Fitting a nanobody to a DUF397 domain-containing protein

How can a binder cover an oily surface while satisfying the charges around it? That is the problem posed by this DUF397 domain-containing protein from Actinomycetes, where nonpolar side chains from a helix and nearby strands lie among acidic and basic ones. All structures and binding effects described here come from computer prediction, with no laboratory test behind them.

Target sequence: MMSPNRPELTAFTNWHKATVSADDNACVEVATDATGWTAVRDSTDPTGPVLMFTPKEWSAFLDGARKGEFNL

Starting nanobody: QVQLQESGGGLVQPGGSLRLSCAASGLTSSNYLLGWFRQAPGKEREFVAMIFWGGGRTDYADSVKGRFTISRDNGKNTVYLQMDSLKPEDTAVYYCAAIKFVVSGKHVYILSLSWGQGTQVTVSS

Predicted complex (target, then binder):
Amino acid sequence: MMSPNRPELTAFTNWHKATVSADDNACVEVATDATGWTAVRDSTDPTGPVLMFTPKEWSAFLDGARKGEFNL
Amino acid sequence: QVQLQESGGGLVQPGGSLRLSCAASGLTSSNYLLGWFRQAPGKEREFVAMIFWGGGRTDYADSVKGRFTISRDNGKNTVYLQMDSLKPEDTAVYYCAAIKFVVSGKHVYILSLSWGQGTQVTVSS
């Protein structure tokens, strides 16, 4: 896998809340850029740190989360 | 409220090893992703490694595969990052992060994001 072209923070313009975050005092927002990177932030601190995941890393998170629900 | 405390950073020569620890408190379920991110001067935080608290599944950034190992000790509420074959490019502040999630149907929902204070790793001869 080649080194990814890490986007600038300004490439993430479609920030939207995770659907269940509205039930908490802290909100989490997610955005994607044109190349498929996913960014995650605490919406109550929009100038704070941002997590960035490549498409591969984000897919690994989603897959692991789904499979973890059925850990018996 | 999740609180994270990193430790284990320091100065090490290229090719050396270092082990980081992240003590976590306030984990209320098994549905957390814990991970390490790093920030070099003038750069944004980049993903390094992640581990699912419940199932222990791991994944790594391509730049660290084969050199870094993430692990957990649920009895101590601690996540570790073993860093071997260190390079000057690994110089950064290393942050522990926790993402609380829930799965409903096929959808993954992210509920919260927490960070630690960071621990400095410097790889220099």

Residues are numbered sequentially along each chain, without an antibody numbering scheme. Every edit is in the binder, and each mutant is built from and compared with the best design so far.

Problem: What do F52L in CDR2 and V103I and V108I in CDR3 do together?

Solution: They are predicted to be harmless, with no gain, and are not kept. L52 still meets target F61 and G64, I103 keeps target E69, and I108 keeps target L62 while trading F61 for R66. All three lose target A65, but binder I99 picks up target F53. Swapping one nonpolar shape for another seems merely to redistribute the packing.

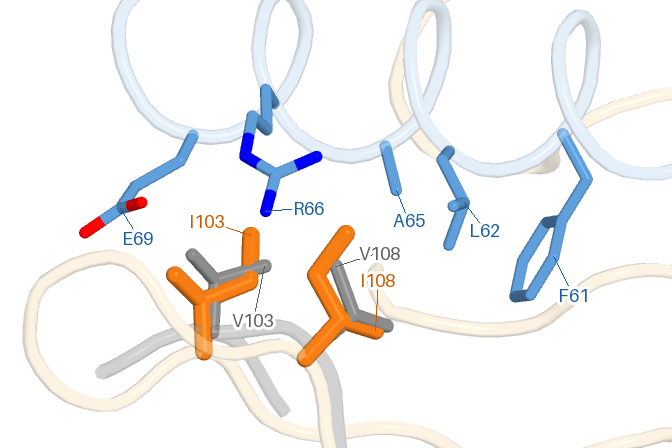
V108I and V103I near target F61, L62, A65, R66 and E69, with old side chains gray, new ones orange and target residues blue. These views use one predicted model apiece and draw its polar contacts as dashes; only those that persist from model to model count as bonds in the text.

Problem: How does a mutant with K106G and I110P in CDR3 fare?

Solution: It outperforms the start in silico, and both edits carry forward. Position 106 hydrogen-bonds to target R66 through its backbone, which glycine can do as well as lysine. P110 keeps target V28 but gives up W58 and F61, so the contacts do not explain the gain. Glycine and proline may favor a suitable loop shape.

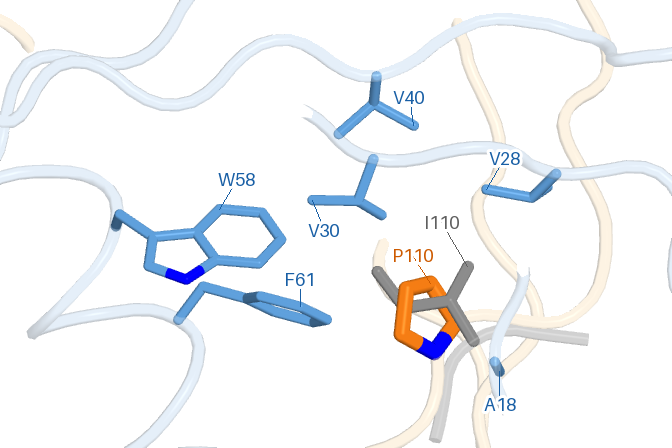
I110P beside target V28, V30, W58 and F61.

Problem: What about F101Y, which adds a hydroxyl to a CDR3 ring?

Solution: The edit is predicted to be tolerated but no improvement, so F101 stays. Either ring rests against target F61 and A65, and the hydroxyl finds no new partner.

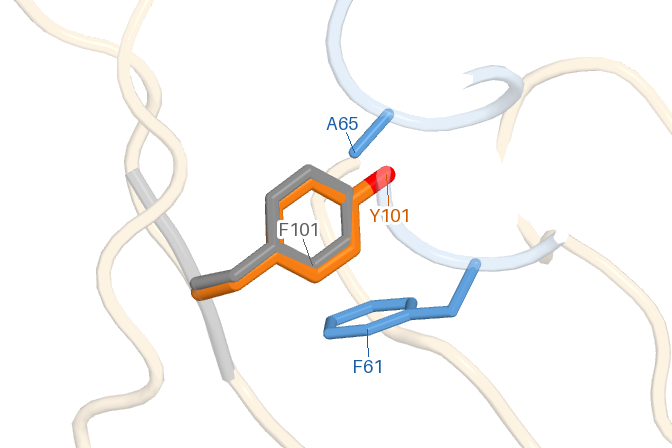
F101Y beside target F61 and A65.

Problem: What follows from G54R in CDR2 with I99L and L113F in CDR3?

Solution: This mutant is expected to be a stronger binder and becomes the best design so far. Where L113 reached only target R41 and L51, phenylalanine also covers V28, V40 and D42. Position 99 shifts from target L51 to F61, position 54 has no lasting contact before or after, and binder E44 loses target M52. A broad ring lying on the strands is a plausible cause, though no edit is isolated.

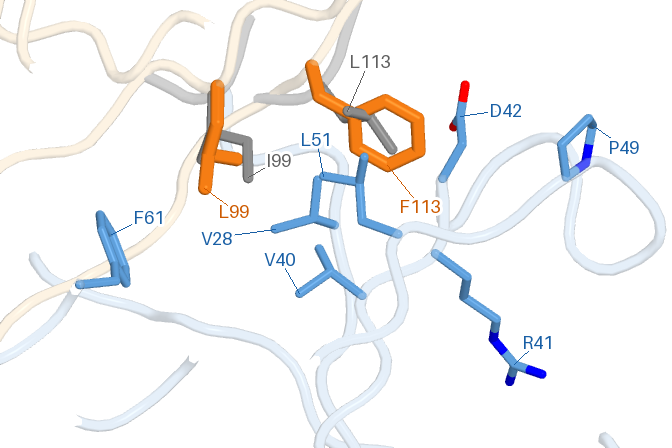
L113F and I99L among target V28, V40, R41, D42, L51 and F61.

Problem: How do V108M, P110F and S112W, all in CDR3, affect the design?

Solution: They are predicted to be severely damaging and are dropped. Beforehand, V108 sits against target F61, L62 and A65, P110 now lies on target A18, and S112 grazes target V28. The mutant cannot be placed reliably on the target. Three larger side chains may overcrowd the loop.

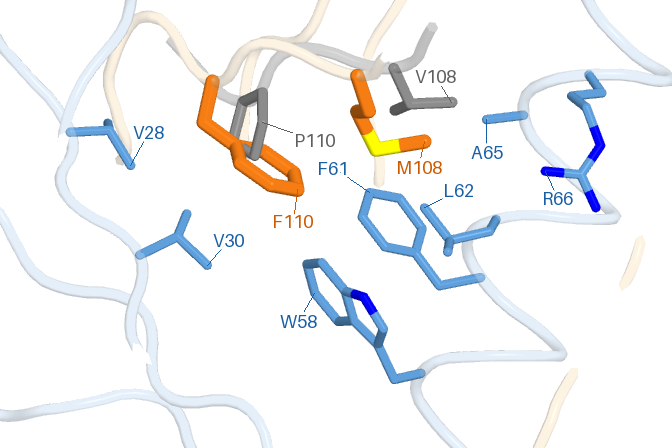
P110F and V108M near target V28, W58, F61, L62 and A65.

Problem: What does L99S in CDR3 do on its own?

Solution: It underperforms badly in silico. Leucine leans on the ring of target F61, whereas the serine mutant yields no trustworthy complex. A small polar group probably leaves that nonpolar surface poorly covered.

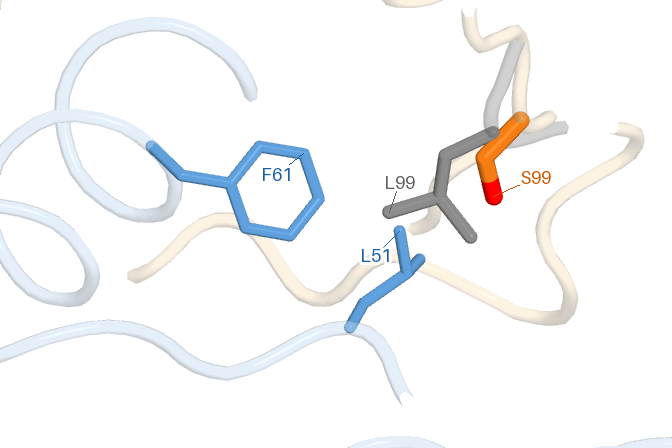
L99S, overlaid on the earlier pose, beside target L51 and F61.

Problem: And L99Q, with a longer side chain at the same position?

Solution: This too is expected to be a much weaker binder, so L99 remains. Again no dependable pose replaces the leucine contact with target F61. Glutamine restores bulk but is polar, suggesting that this spot needs hydrophobic character.

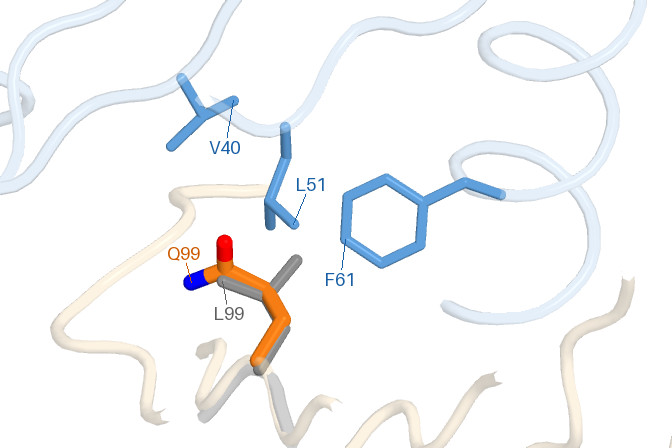
L99Q near target V40, L51 and F61.

Problem: What happens with R54Y and R57T in CDR2 plus L111N in CDR3?

Solution: The set is predicted to be very harmful and is discarded. R57 lies along target D63 and G64 and forms a salt bridge with D63, while threonine holds no lasting contact. Y54 only brushes target G68 and N71, and N111 preserves the backbone hydrogen bond with target C27. Binder P110 gains target V30, but binder D62 loses its salt bridge with target K56. The two missing charge pairs may account for much of the loss.

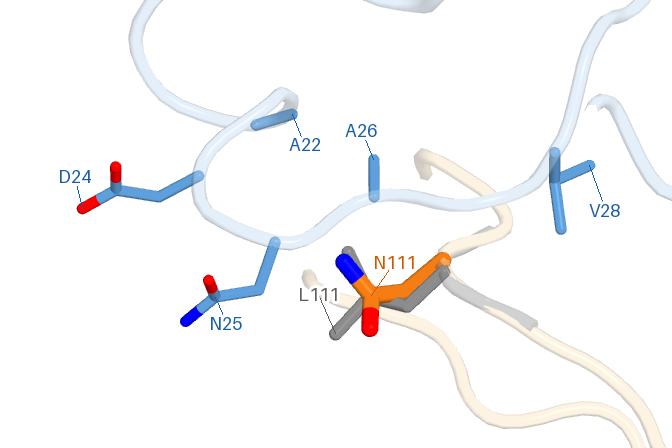
L111N near target A22, D24, N25, A26 and V28.

Problem: What comes of L33D in CDR1, F52I in CDR2 and G106L in CDR3?

Solution: The mutant falls far behind in silico and is set aside. Previously L33 and F52 both touch target F61, and the backbone of G106 bonds to target R66. Now no credible pose emerges. Burying aspartate against an aromatic ring should be costly, but the other edits may share the blame.

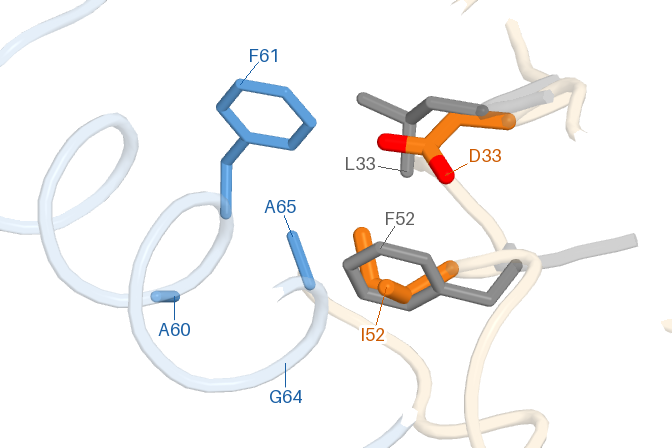
F52I and L33D, overlaid on the earlier pose, near target A60, F61, G64 and A65.

Problem: What if R54N in CDR2 accompanies F101Y?

Solution: The pair is expected to bind more weakly and is not kept. Yet N54 gains a hydrogen bond to the backbone of target G68, binder L111 gains a backbone bond with target V28, and Y101 retains target F61 and A65. The contacts offer no explanation. Since F101Y alone was neutral in an earlier design, suspicion falls on removing the arginine.

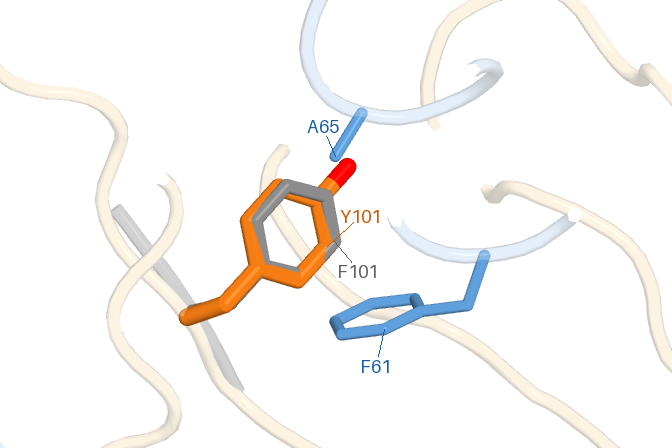
F101Y next to target F61 and A65.

Problem: How do R54G and R57I in CDR2 play out?

Solution: They are predicted to be highly damaging, so both arginines stay. Position 54 has no regular partner either way. I57 merely grazes target G64 and forfeits the salt bridge with target D63, although it also escapes the like charge of target K67. The attraction seems to matter more than the repulsion.

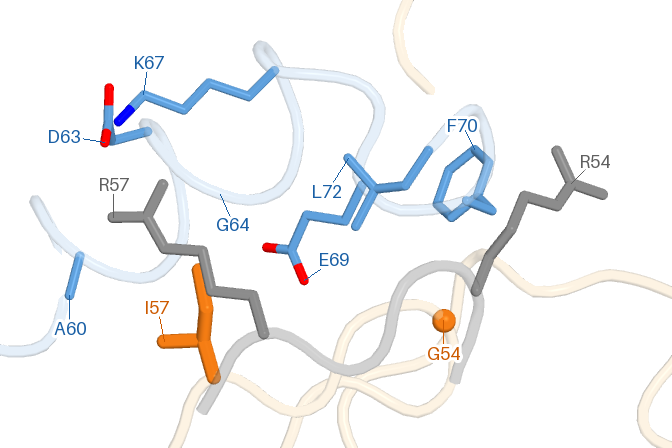
R57I and R54G near target A60, D63, G64, K67 and E69.

Problem: What is the effect of R54S in CDR2 with V103T in CDR3?

Solution: This mutant underperforms in silico and is dropped. Serine, like arginine, has no persistent contact at 54. Threonine resembles valine in shape but is more polar, and it keeps target A65 while losing E69. Either edit could be responsible.

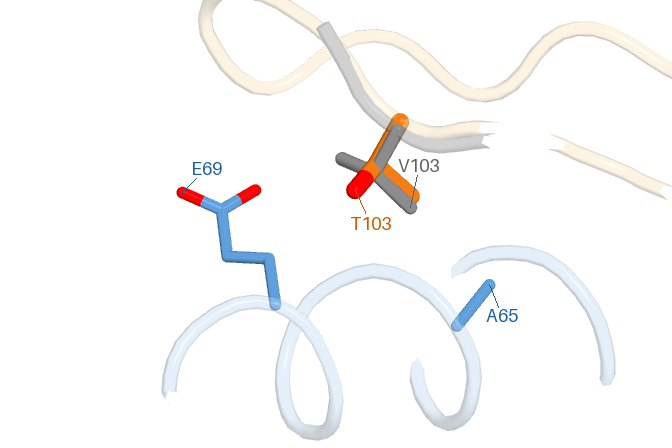
V103T beside target A65 and E69.

Problem: What does V103W do by itself?

Solution: A far weaker binder is expected, and V103 remains. Tryptophan keeps target E69 and reaches R66 and F70, but leaves A65. Binder P110 gains target V28, while binder R57 moves from target D63 and G64 to K67, losing its salt bridge. The large ring appears to disturb the fit along the helix, so extra local contacts can come at a cost elsewhere.

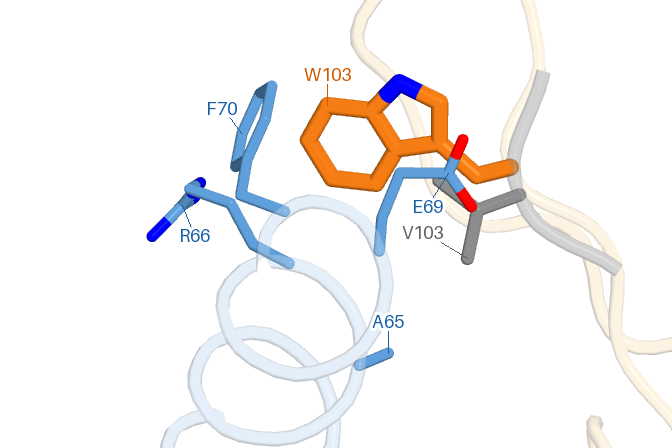
V103W among target A65, R66, E69 and F70.

Problem: How does P110K in CDR3 turn out?

Solution: It is predicted to be very harmful and is not adopted. Proline sits on target A18, but with lysine the complex has no reliable arrangement. Isoleucine also gave a bound pose here, so the trouble may be a charge in a nonpolar spot, perhaps compounded by a looser backbone.

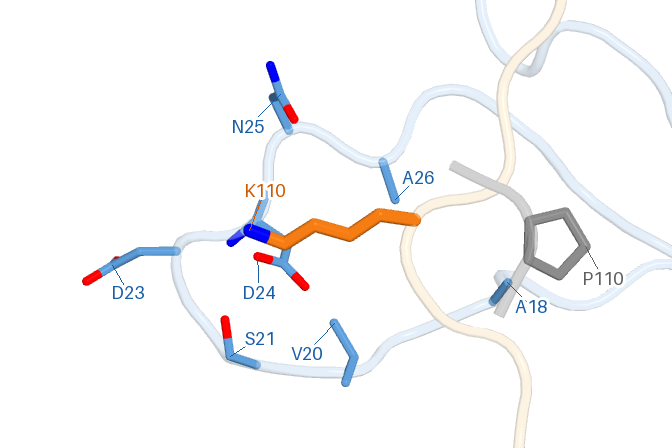
P110K, overlaid on the earlier pose, near target A18, V20, D23 and D24.

Problem: What results from F52V alone in CDR2?

Solution: The edit is predicted to be advantageous, giving a new best design so far. Phenylalanine touches target F61, G64 and A65, and valine only G64. However, binder L33 gains target F53, binder D59 forms a salt bridge with target K56, and binder R57 gains target A60 while moving clear of K67. The smaller side chain may let its neighbors settle against the target.

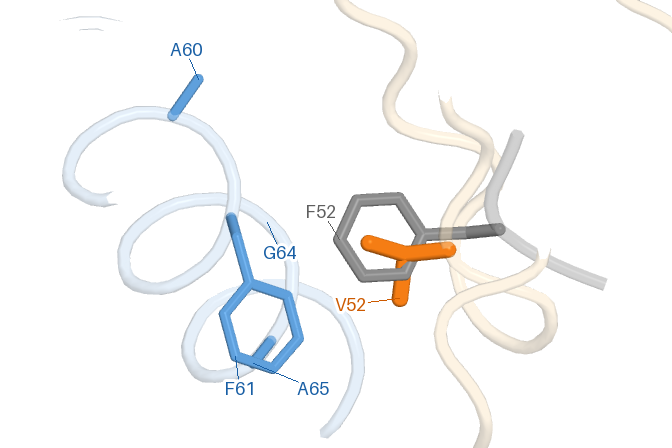
F52V beside target A60, F61, G64 and A65.

Problem: What happens when Y109A removes a ring from CDR3?

Solution: It performs about equally in silico, and Y109 is retained. Tyrosine lies across target A18, T19 and V20, which alanine only skims. Packing on this loop apparently contributes little.

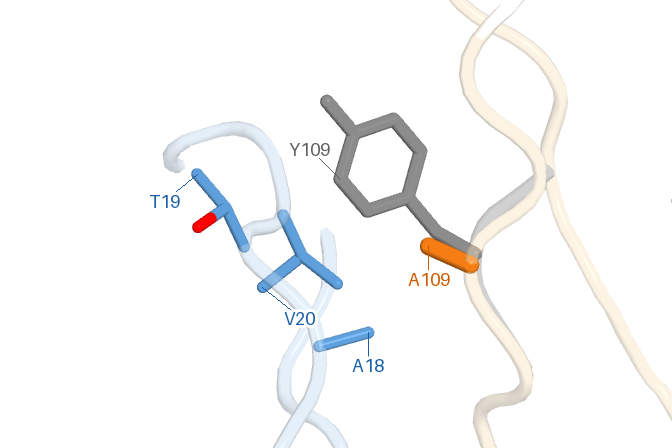
Y109A beside target A18, T19 and V20.

Problem: What about L33T in CDR1 with L111S and F113L in CDR3?

Solution: This mutant is expected to bind much more weakly and is discarded. T33 keeps target F61 but loses F53. S111 keeps the backbone bond with target C27 but loses A26, and L113 gives up target V28, V40 and D42. The salt bridge from binder D59 to target K56 also goes, and binder R57 again nears target K67. Thinner nonpolar coverage at three places is a likely cause.

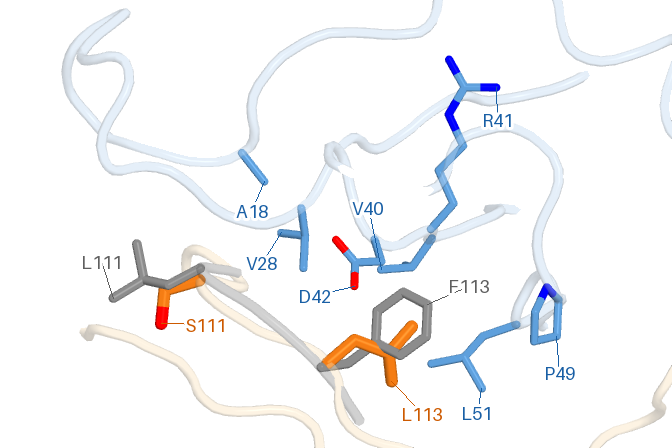
F113L and L111S near target V28, V40, R41, D42 and L51.

Problem: What does R57I do as a single edit?

Solution: It is predicted to be harmful, so R57 stays. Isoleucine keeps target G64 but cannot supply the salt bridge with target D63 or the hydrogen bond to the backbone of target A60. Binder D59 and Y60 also lose their bonds to target K56, as does binder W115 to target P49. The arginine seems to steady a wider polar network.

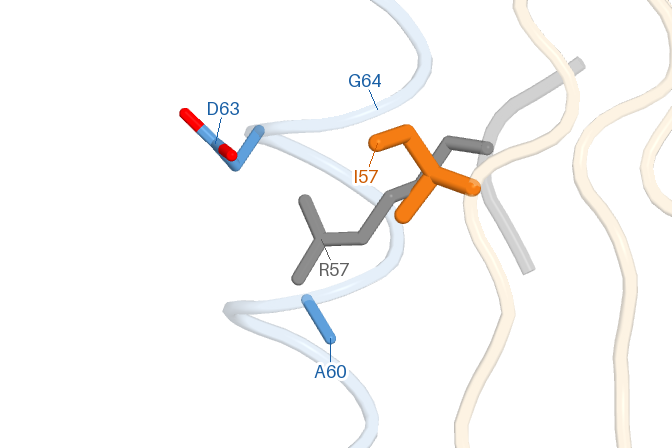
R57I beside target A60, D63 and G64.

The best design overall carries F52V, G54R, I99L, K106G, I110P and L113F. It far outperforms the start in silico, and its interface is predicted with confidence.

Final nanobody: QVQLQESGGGLVQPGGSLRLSCAASGLTSSNYLLGWFRQAPGKEREFVAMIVWRGGRTDYADSVKGRFTISRDNGKNTVYLQMDSLKPEDTAVYYCAALKFVVSGGHVYPLSFSWGQGTQVTVSS

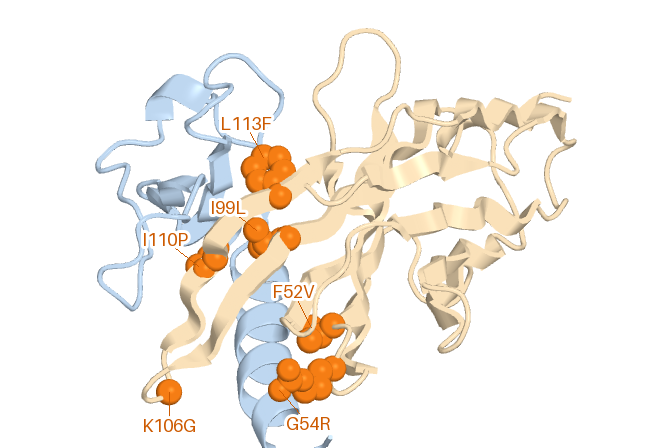
The final complex, with the target pale blue, the binder pale orange and side chains that differ from the start as orange spheres.

What does this target want? The predictions favor nonpolar cover over target F61 and its neighbors, supplied by binder L33, M50, L99, F101 and V108, with framework F37 and F47 on target F53. They favor a hydrophobic side chain at binder position 99, compact ones at 52 and 103, and probably an aromatic ring at 113 across the strands. Glycine at 106 and proline at 110 are favored as a pair, while the ring at 109 looks dispensable.

At the edge, the predictions favor binder R57 paired with target D63 and binder D59 with target K56. Binder R54, which ends up against target G68, seems worth keeping, though it is never edited alone. They argue against polar side chains at 99, lysine at 110, tryptophan at 103, enlarging several CDR3 residues at once, and giving up the arginine at 57.